# A Minibinder Against Elongation Factor Tu

A glutamate on a strand of the target, in a site otherwise rich in arginine, offers its backbone to an incoming binder. The target is elongation factor Tu from Pirellulaceae, possibly a single domain of it, and the binder is an 80-residue miniprotein. All structures and outcomes described here are computed predictions, and none comes from an experiment.

Target sequence: MDAHAEAELYSLPESDGGRRSPFSSGYRPCFRFDDVDNGVTITLLDRSSMDGGDTGLVSLSFHAPLLQAGRLFVGAQFGIAEGARIVARGTITVIHDSSMLVGSSSPPA

Starting binder: MSILEKFREEAKKAKSKEEIKALANRYAKEYSEEFDIKQPPDVLVQRAGDDPDKVVFLVWFYDKRGDGIGVDGEASFKLR

The two are predicted to dock like this:
Amino acid sequence: MDAHAEAELYSLPESDGGRRSPFSSGYRPCFRFDDVDNGVTITLLDRSSMDGGDTGLVSLSFHAPLLQAGRLFVGAQFGIAEGARIVARGTITVIHDSSMLVGSSSPPA
Amino acid sequence: MSILEKFREEAKKAKSKEEIKALANRYAKEYSEEFDIKQPPDVLVQRAGDDPDKVVFLVWFYDKRGDGIGVDGEASFKLR
């Protein structure tokens, strides 16, 4: 229920390979970052639907949170994918789950 | 239970990526009024974490407009 992060998200227009139809909160695409794909639920924070060409604020709830451990930082740029296609791009603006911050779970080197 | 929920529950029982791909293709054919049979589903499988016997699958079915409808879950098998 609680989101792990927030982002500014740009939904690609159809002419750039984006979705043909808009999406609403509850959309479950792939979050692609740092060569890792993760299922994510997107919640729209500032609008009821996201059309191609729109930029909006979103929250992100990852379906496999352990895949994000120690990988995120504010300013991280990510892709949103449906299969092989990137349909949106975004930038992390807030990280709520401190375990996902770079340096928070120090691997042994 | 929705079509995608039925797929997810069956996919959780799969023992290989190949089984998940076959299942996805069968669903796309059986529900061809919902899905574009010319654009087959995409399937991605990766480790779920530290357990070598657990994987996360991510599957996209394509609707008639070409937009992806995603379903993901966890299954129990080793990637090899």

That glutamate is target Glu82. The binder meets the site mainly with three strands. On the first, Leu44 and Gln46 lie against target Asp37. On the second, Trp60 and Tyr62 reach target Glu82. The third runs from Gly66, Asp67 and Gly68, near target Arg19, Arg20, Glu82 and Arg85, to Asp72, which faces target Arg28 and His63.

Each mutant carries one mutation in the binder and is compared with its parent, the best design so far.

## The first strand

The Leu44Ala mutation seems to hurt predicted binding. In the parent, the leucine rests against target Asp37, whereas alanine keeps no steady contact. Binder Trp60 picks up a contact with target Pro29, but this apparently does not make up for the shorter side chain. Leu44 is retained.

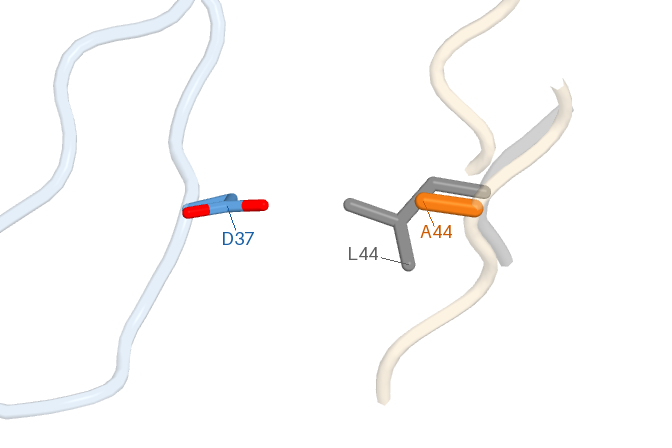
Leu44Ala beside target Asp37, with the old side chain in gray, the new one in orange and the target in blue. Dashes in these pictures mark polar contacts in a single prediction; some don't hold up in repeat predictions, and the text doesn't count them.

## Along the third strand

Asp67Tyr against the parent gives the parent a large predicted advantage. The aspartate nestles against target Arg19 and Arg20, hydrogen bonding to the backbone of Arg20 and Ser21 and to the Ser21 side chain. With tyrosine, the binder cannot be placed confidently. A bulky ring probably cannot reproduce the fit of a small carboxylate in this loop, and Asp67 stays.

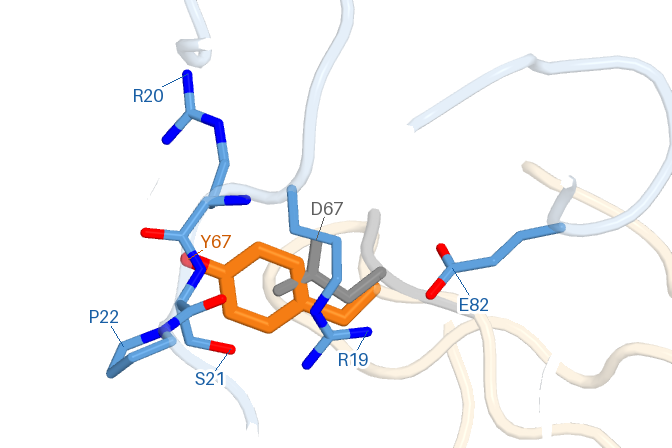
Asp67Tyr laid onto the parent's pose, with target Arg19, Arg20, Ser21, Pro22 and Glu82.

In the Gly68Lys mutant, modelled binding is far weaker than in the parent. The glycine backbone hydrogen bonds to target Glu82, and the mutant has no reliable bound arrangement. Glycine permits close approach and backbone angles that other residues disfavor, and either property may matter here. The mutation is dropped.

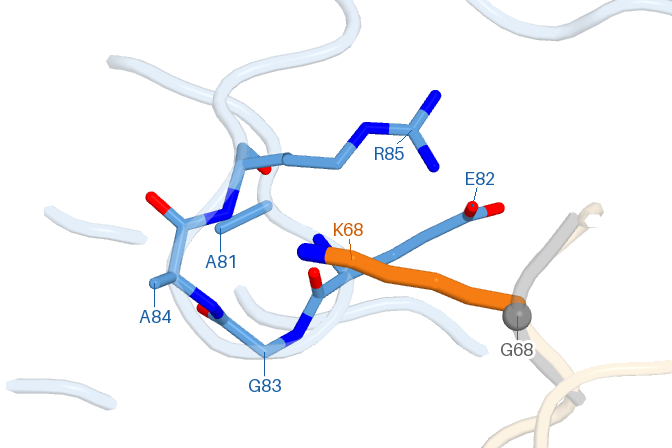
Gly68Lys superimposed on the parent's pose, beside target Ala81 through Arg85.

Asp72Asn pushes predicted binding upward. The aspartate forms a salt bridge with target Arg28 and a hydrogen bond with target His63. Asparagine gives these up, hydrogen bonds to Arg28 instead, and lies against both residues.

Contacts also shift across the sheet. Binder Gln46, Val56 and Leu58 gain packing with target Leu67, His63 and Arg28, respectively, while binder Leu44 leaves target Asp37 and binder Leu58 leaves target Asn38. The neutral amide may let the sheet settle in a way that outweighs the salt bridge. This mutant becomes the parent.

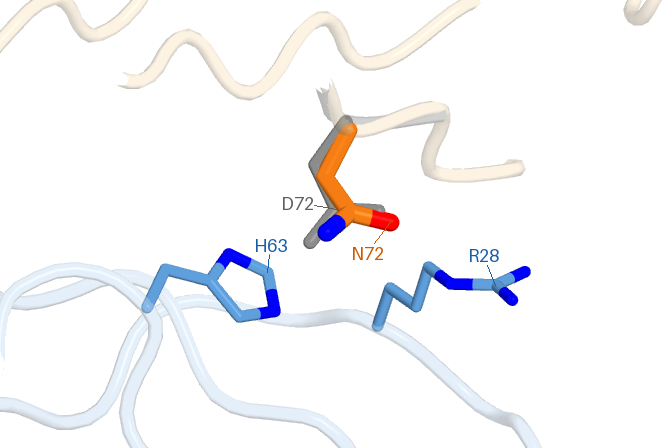
Asp72Asn with target Arg28 and His63, the old binder laid onto the new pose.

## Polar contacts with the target backbone

Predicted binding after Gln46Glu is greatly reduced. On the first strand, the glutamine hydrogen bonds to the backbone of target Asp37 and touches target Leu67, but the mutant finds no dependable position. Glutamate has nearly the same shape, yet it lacks the amide's hydrogen bond donor and brings negative charge toward that aspartate. Either difference could be responsible, and Gln46 remains.

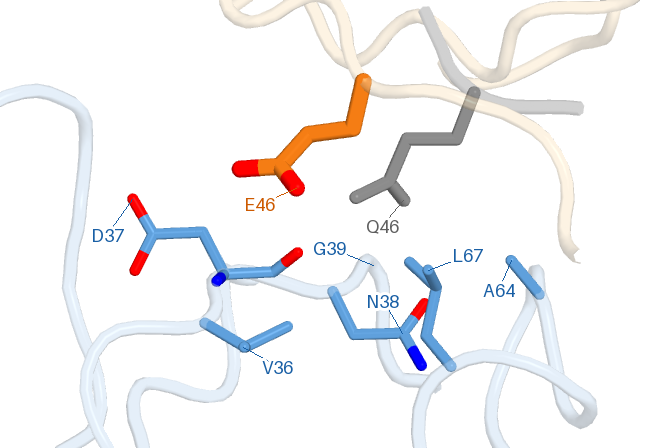
Gln46Glu among target Val36, Asp37, Asn38, Gly39, Ala64 and Leu67.

The Tyr62Asp mutation appears to hurt predicted binding badly. Tyrosine extends from the second strand to hydrogen bond with the backbone of target Glu82 and Gly83. With aspartate, the complex is no longer confidently modelled. The new side chain is probably too short to span the gap, and it has no hydroxyl to offer. The parent is kept.

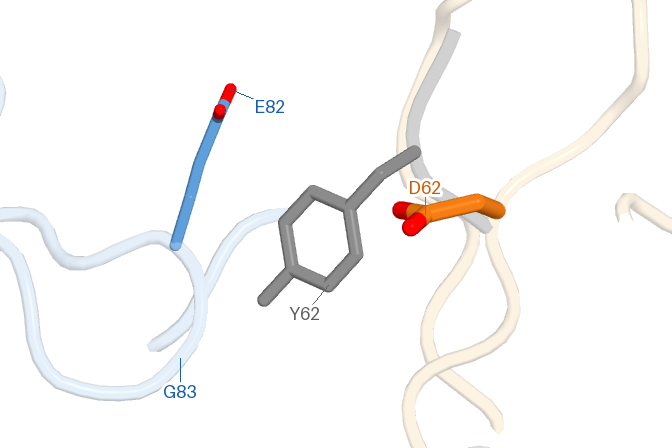
Tyr62Asp beside target Glu82 and Gly83.

Between Asp67Asn and the parent, computed binding strongly favors the parent. Here the aspartate still holds the backbone of target Arg20 and Ser21, and it also forms a salt bridge with target Arg85. Asparagine preserves the size, yet leaves the binder's placement uncertain. Together with the tyrosine result, this suggests that negative charge matters among these arginines, despite nearby target Glu82. Asp67 stays.

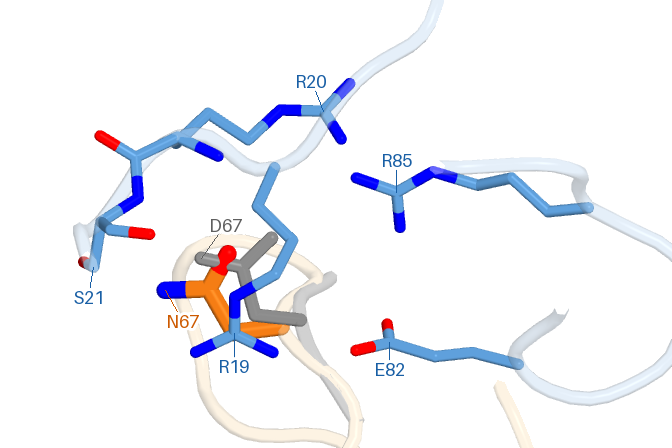
Asp67Asn laid onto the parent's pose, with target Arg19, Arg20, Ser21, Glu82 and Arg85.

## Beside the target's arginines

In the Gly68Asp mutant, the predicted association is much weaker than in the parent. The glycine backbone now hydrogen bonds to target Arg19 as well as Glu82, while the mutant has no convincing docked position. An acid might seem suited to a neighboring arginine, but both charges have fared poorly here, which points toward space or backbone shape. Glycine is retained.

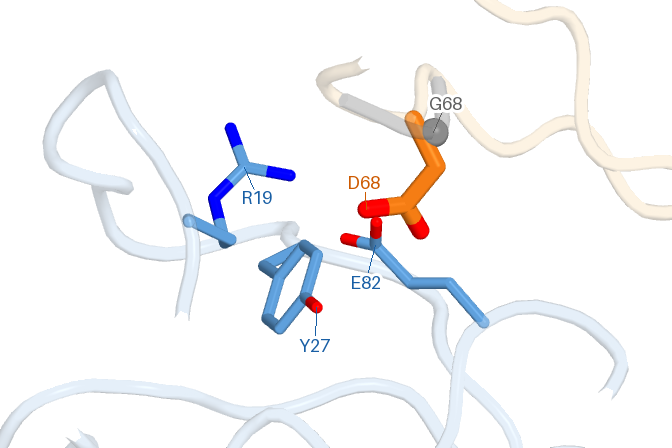
Gly68Asp overlaid on the parent's pose, near target Arg19, Tyr27 and Glu82.

Arg8Tyr drives expected binding sharply downward. This arginine sits on the binder's first helix, close to the like charge of target Arg28, so replacing it might appear to relieve repulsion. Instead, the binding mode becomes uncertain. The contacts do not explain the loss, and Arg8 is kept.

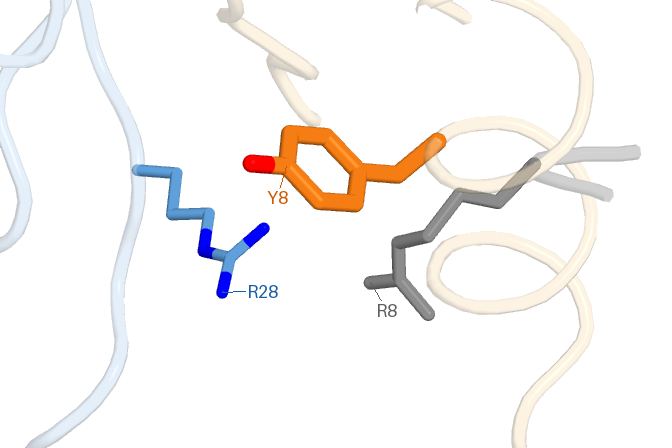
Arg8Tyr near target Arg28.

Modelled binding after Gly66Arg is much reduced. At the start of the third strand, the glycine backbone hydrogen bonds to target Arg85, and the mutant yields no trustworthy complex. A long, positive side chain may crowd or repel the target's arginines, or the backbone may need glycine's flexibility. The mutation is set aside.

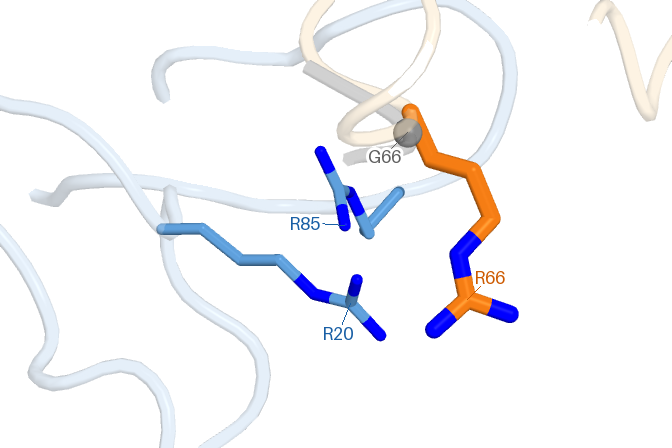
Gly66Arg with target Arg20 and Arg85.

## A binder loop outside the contact surface

The Ile37Pro mutation seems to help predicted binding. Neither residue makes a lasting contact with the target, so the contacts offer no explanation. Proline restricts the backbone and might steady this loop ahead of the first strand, though that is only an inference. The new parent carries Pro37 along with Asn72.

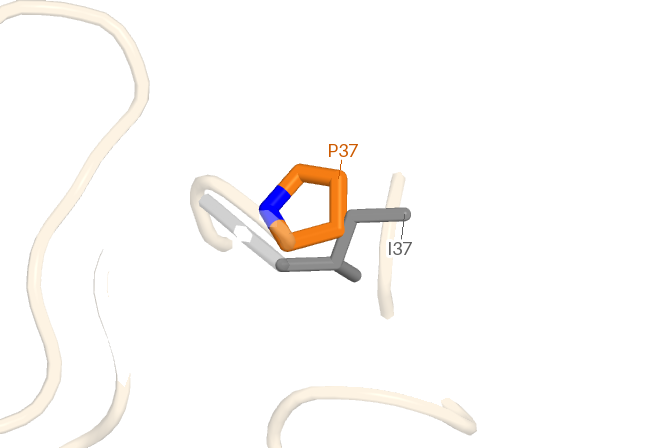
Ile37Pro, with no target residue close enough to be drawn.

## Hydrogen bonds across the sheet

Asn72Glu against the parent leaves the predicted advantage with the parent. Asparagine hydrogen bonds to target Arg28 and rests on it and on target His63. Glutamate keeps only the His63 contact, although binder Gln46 gains one with target Ala64. Both acids have now fared worse than asparagine, suggesting that a compact neutral amide suits this spot despite the adjacent positive charge. Asn72 stays.

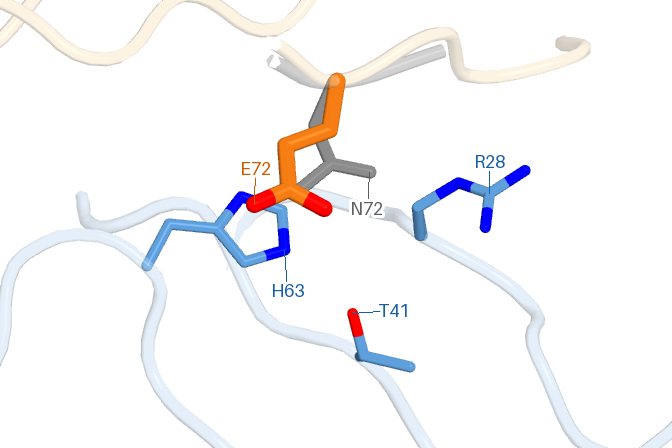
Asn72Glu with target Arg28, Thr41 and His63.

In the Tyr62Phe mutant, computed binding is far weaker than in the parent. The ring still lies against target Glu82, but the hydrogen bonds to the backbone of target Glu82 and Gly83 disappear. Because only the hydroxyl is removed, this is an unusually clean comparison. Read alongside Tyr62Asp, it implies that the ring serves to deliver a hydroxyl to that backbone. Tyrosine is retained.

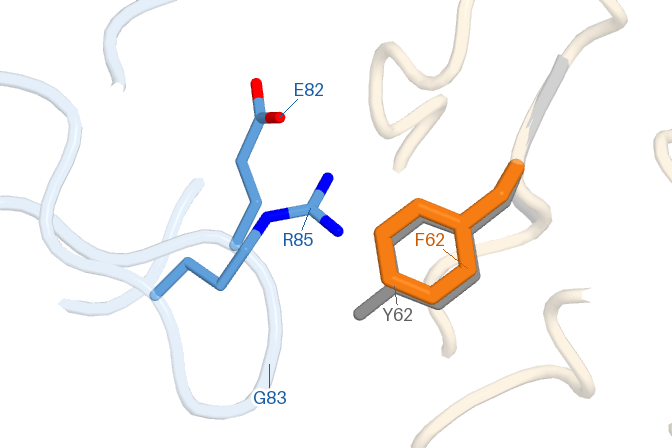
Tyr62Phe beside target Glu82, Gly83 and Arg85.

Gly68Gln sends predicted binding steeply downward. The parent's backbone hydrogen bonds with target Arg19 and Glu82 give way to a complex of uncertain geometry. Glutamine is neutral, so charge alone is unlikely to explain the losses at this position. The parent stands.

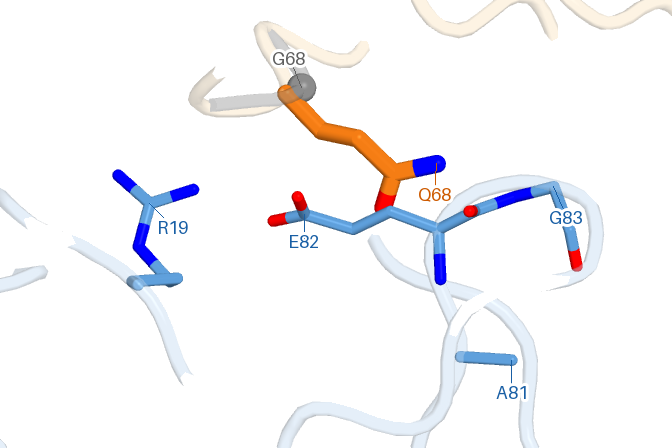
Gly68Gln laid onto the parent's pose, with target Arg19, Ala81, Glu82 and Gly83.

Expected binding after Gln46Glu, now made in the Pro37 parent, is again greatly reduced. Glutamine still bonds to the backbone of target Asp37 and touches target Leu67, and the mutant again cannot be docked with confidence. The repeat is consistent with a need for an uncharged donor here, and Gln46 remains.

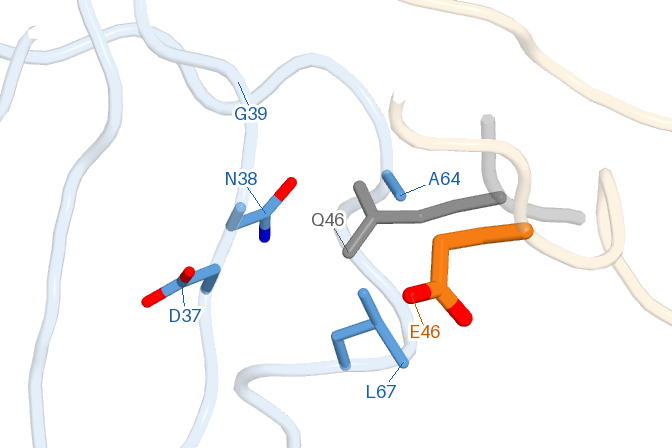
Gln46Glu with target Asp37, Asn38, Gly39, Ala64 and Leu67.

## The first helix

The Arg8Tyr mutation also seems to hurt predicted binding severely in the Pro37 parent. Arginine remains near target Arg28, and tyrosine again leaves no well-defined complex. The contacts still supply no reason, although the arginine might support the binder's own fold. It is kept.

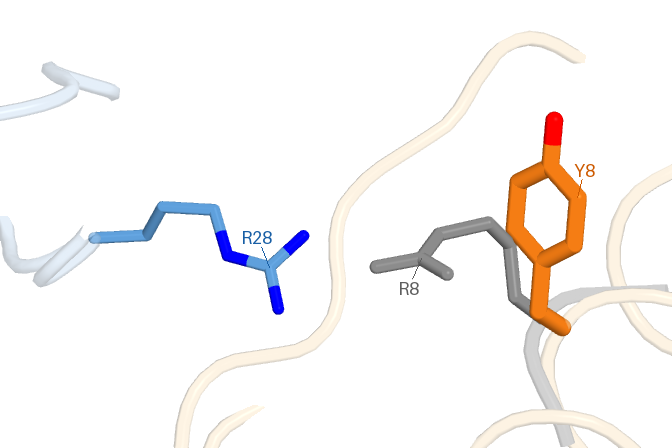
Arg8Tyr shown with target Arg28.

## The second and third strands near target Glu82

Between Trp60Ile and the parent, the predicted advantage goes to the mutant. On the second strand, tryptophan lies against target Pro29, Cys30 and Glu82. Isoleucine touches only Pro29, and binder Leu58 also loses a contact with target His63, so added contact cannot explain the gain. Isoleucine is beta-branched and favors strands, and its smaller bulk may let neighboring groups seat more comfortably. Ile60 is carried forward.

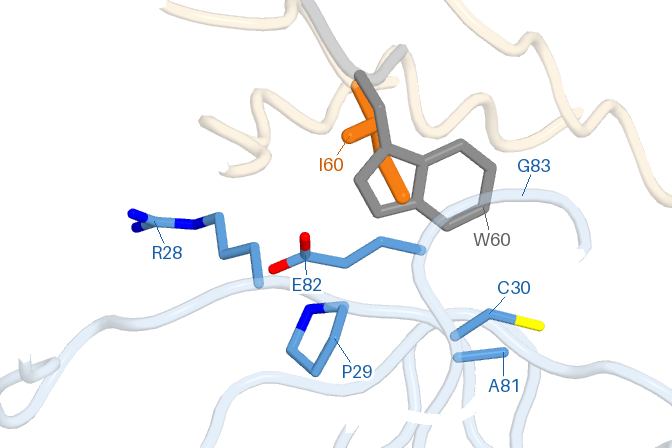
Trp60Ile among target Arg28, Pro29, Cys30, Ala81, Glu82 and Gly83.

In the Gly68Ala mutant, modelled binding is far weaker than in the parent. Glycine again makes backbone hydrogen bonds to target Arg19 and Glu82, and adding just a methyl group leaves the binder without a reliable placement. Since lysine, aspartate, glutamine and alanine behave alike, the position probably has no room for a side chain or needs a conformation peculiar to glycine. Gly68 stays.

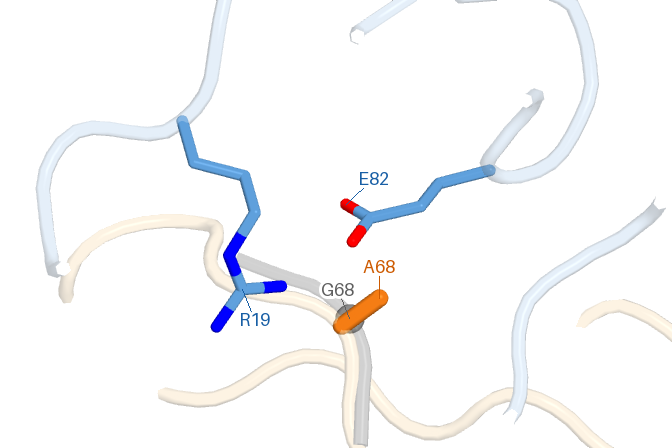
Gly68Ala superimposed on the parent's pose, with target Arg19 and Glu82.

## The whole interface

The best design combines Ile37Pro, Trp60Ile and Asp72Asn. It is predicted to bind far better than the starting binder, and its interface is modelled with confidence.

Final binder: MSILEKFREEAKKAKSKEEIKALANRYAKEYSEEFDPKQPPDVLVQRAGDDPDKVVFLVIFYDKRGDGIGVNGEASFKLR

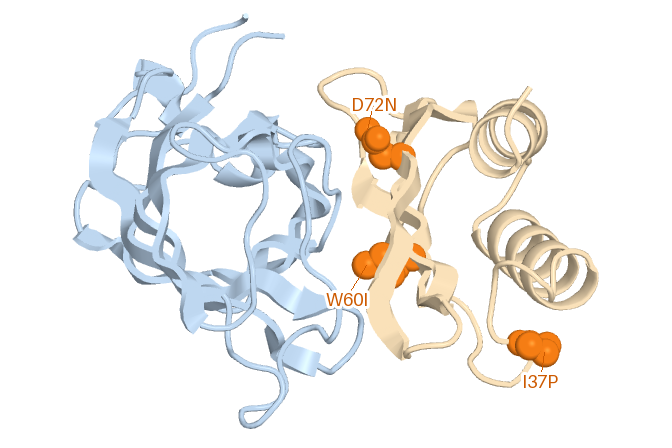
The final complex, with the target in pale blue, the binder in pale orange and the side chains changed by Ile37Pro, Trp60Ile and Asp72Asn as orange spheres.

The predictions favor a binder that hydrogen bonds closely to this target's backbone. The Gly66, Asp67, Gly68 segment appears central, with a small acid set among target Arg19, Arg20 and Arg85 and a glycine on either side. Binder position 62 favors tyrosine, whose hydroxyl reaches target Glu82 and Gly83. Neutral amides are preferred to acids at binder position 46, facing target Asp37, and at position 72, facing target Arg28 and His63.

Around these polar contacts, the predictions favor aliphatic side chains of moderate size: leucine over alanine at binder position 44, and isoleucine over tryptophan at position 60, against target Pro29. They also favor binder Pro37 and Arg8, for reasons the contacts do not reveal. The changes they warn against in the binder are adding a side chain at 68, placing arginine at 66, and removing the charge at 67 or the hydroxyl at 62.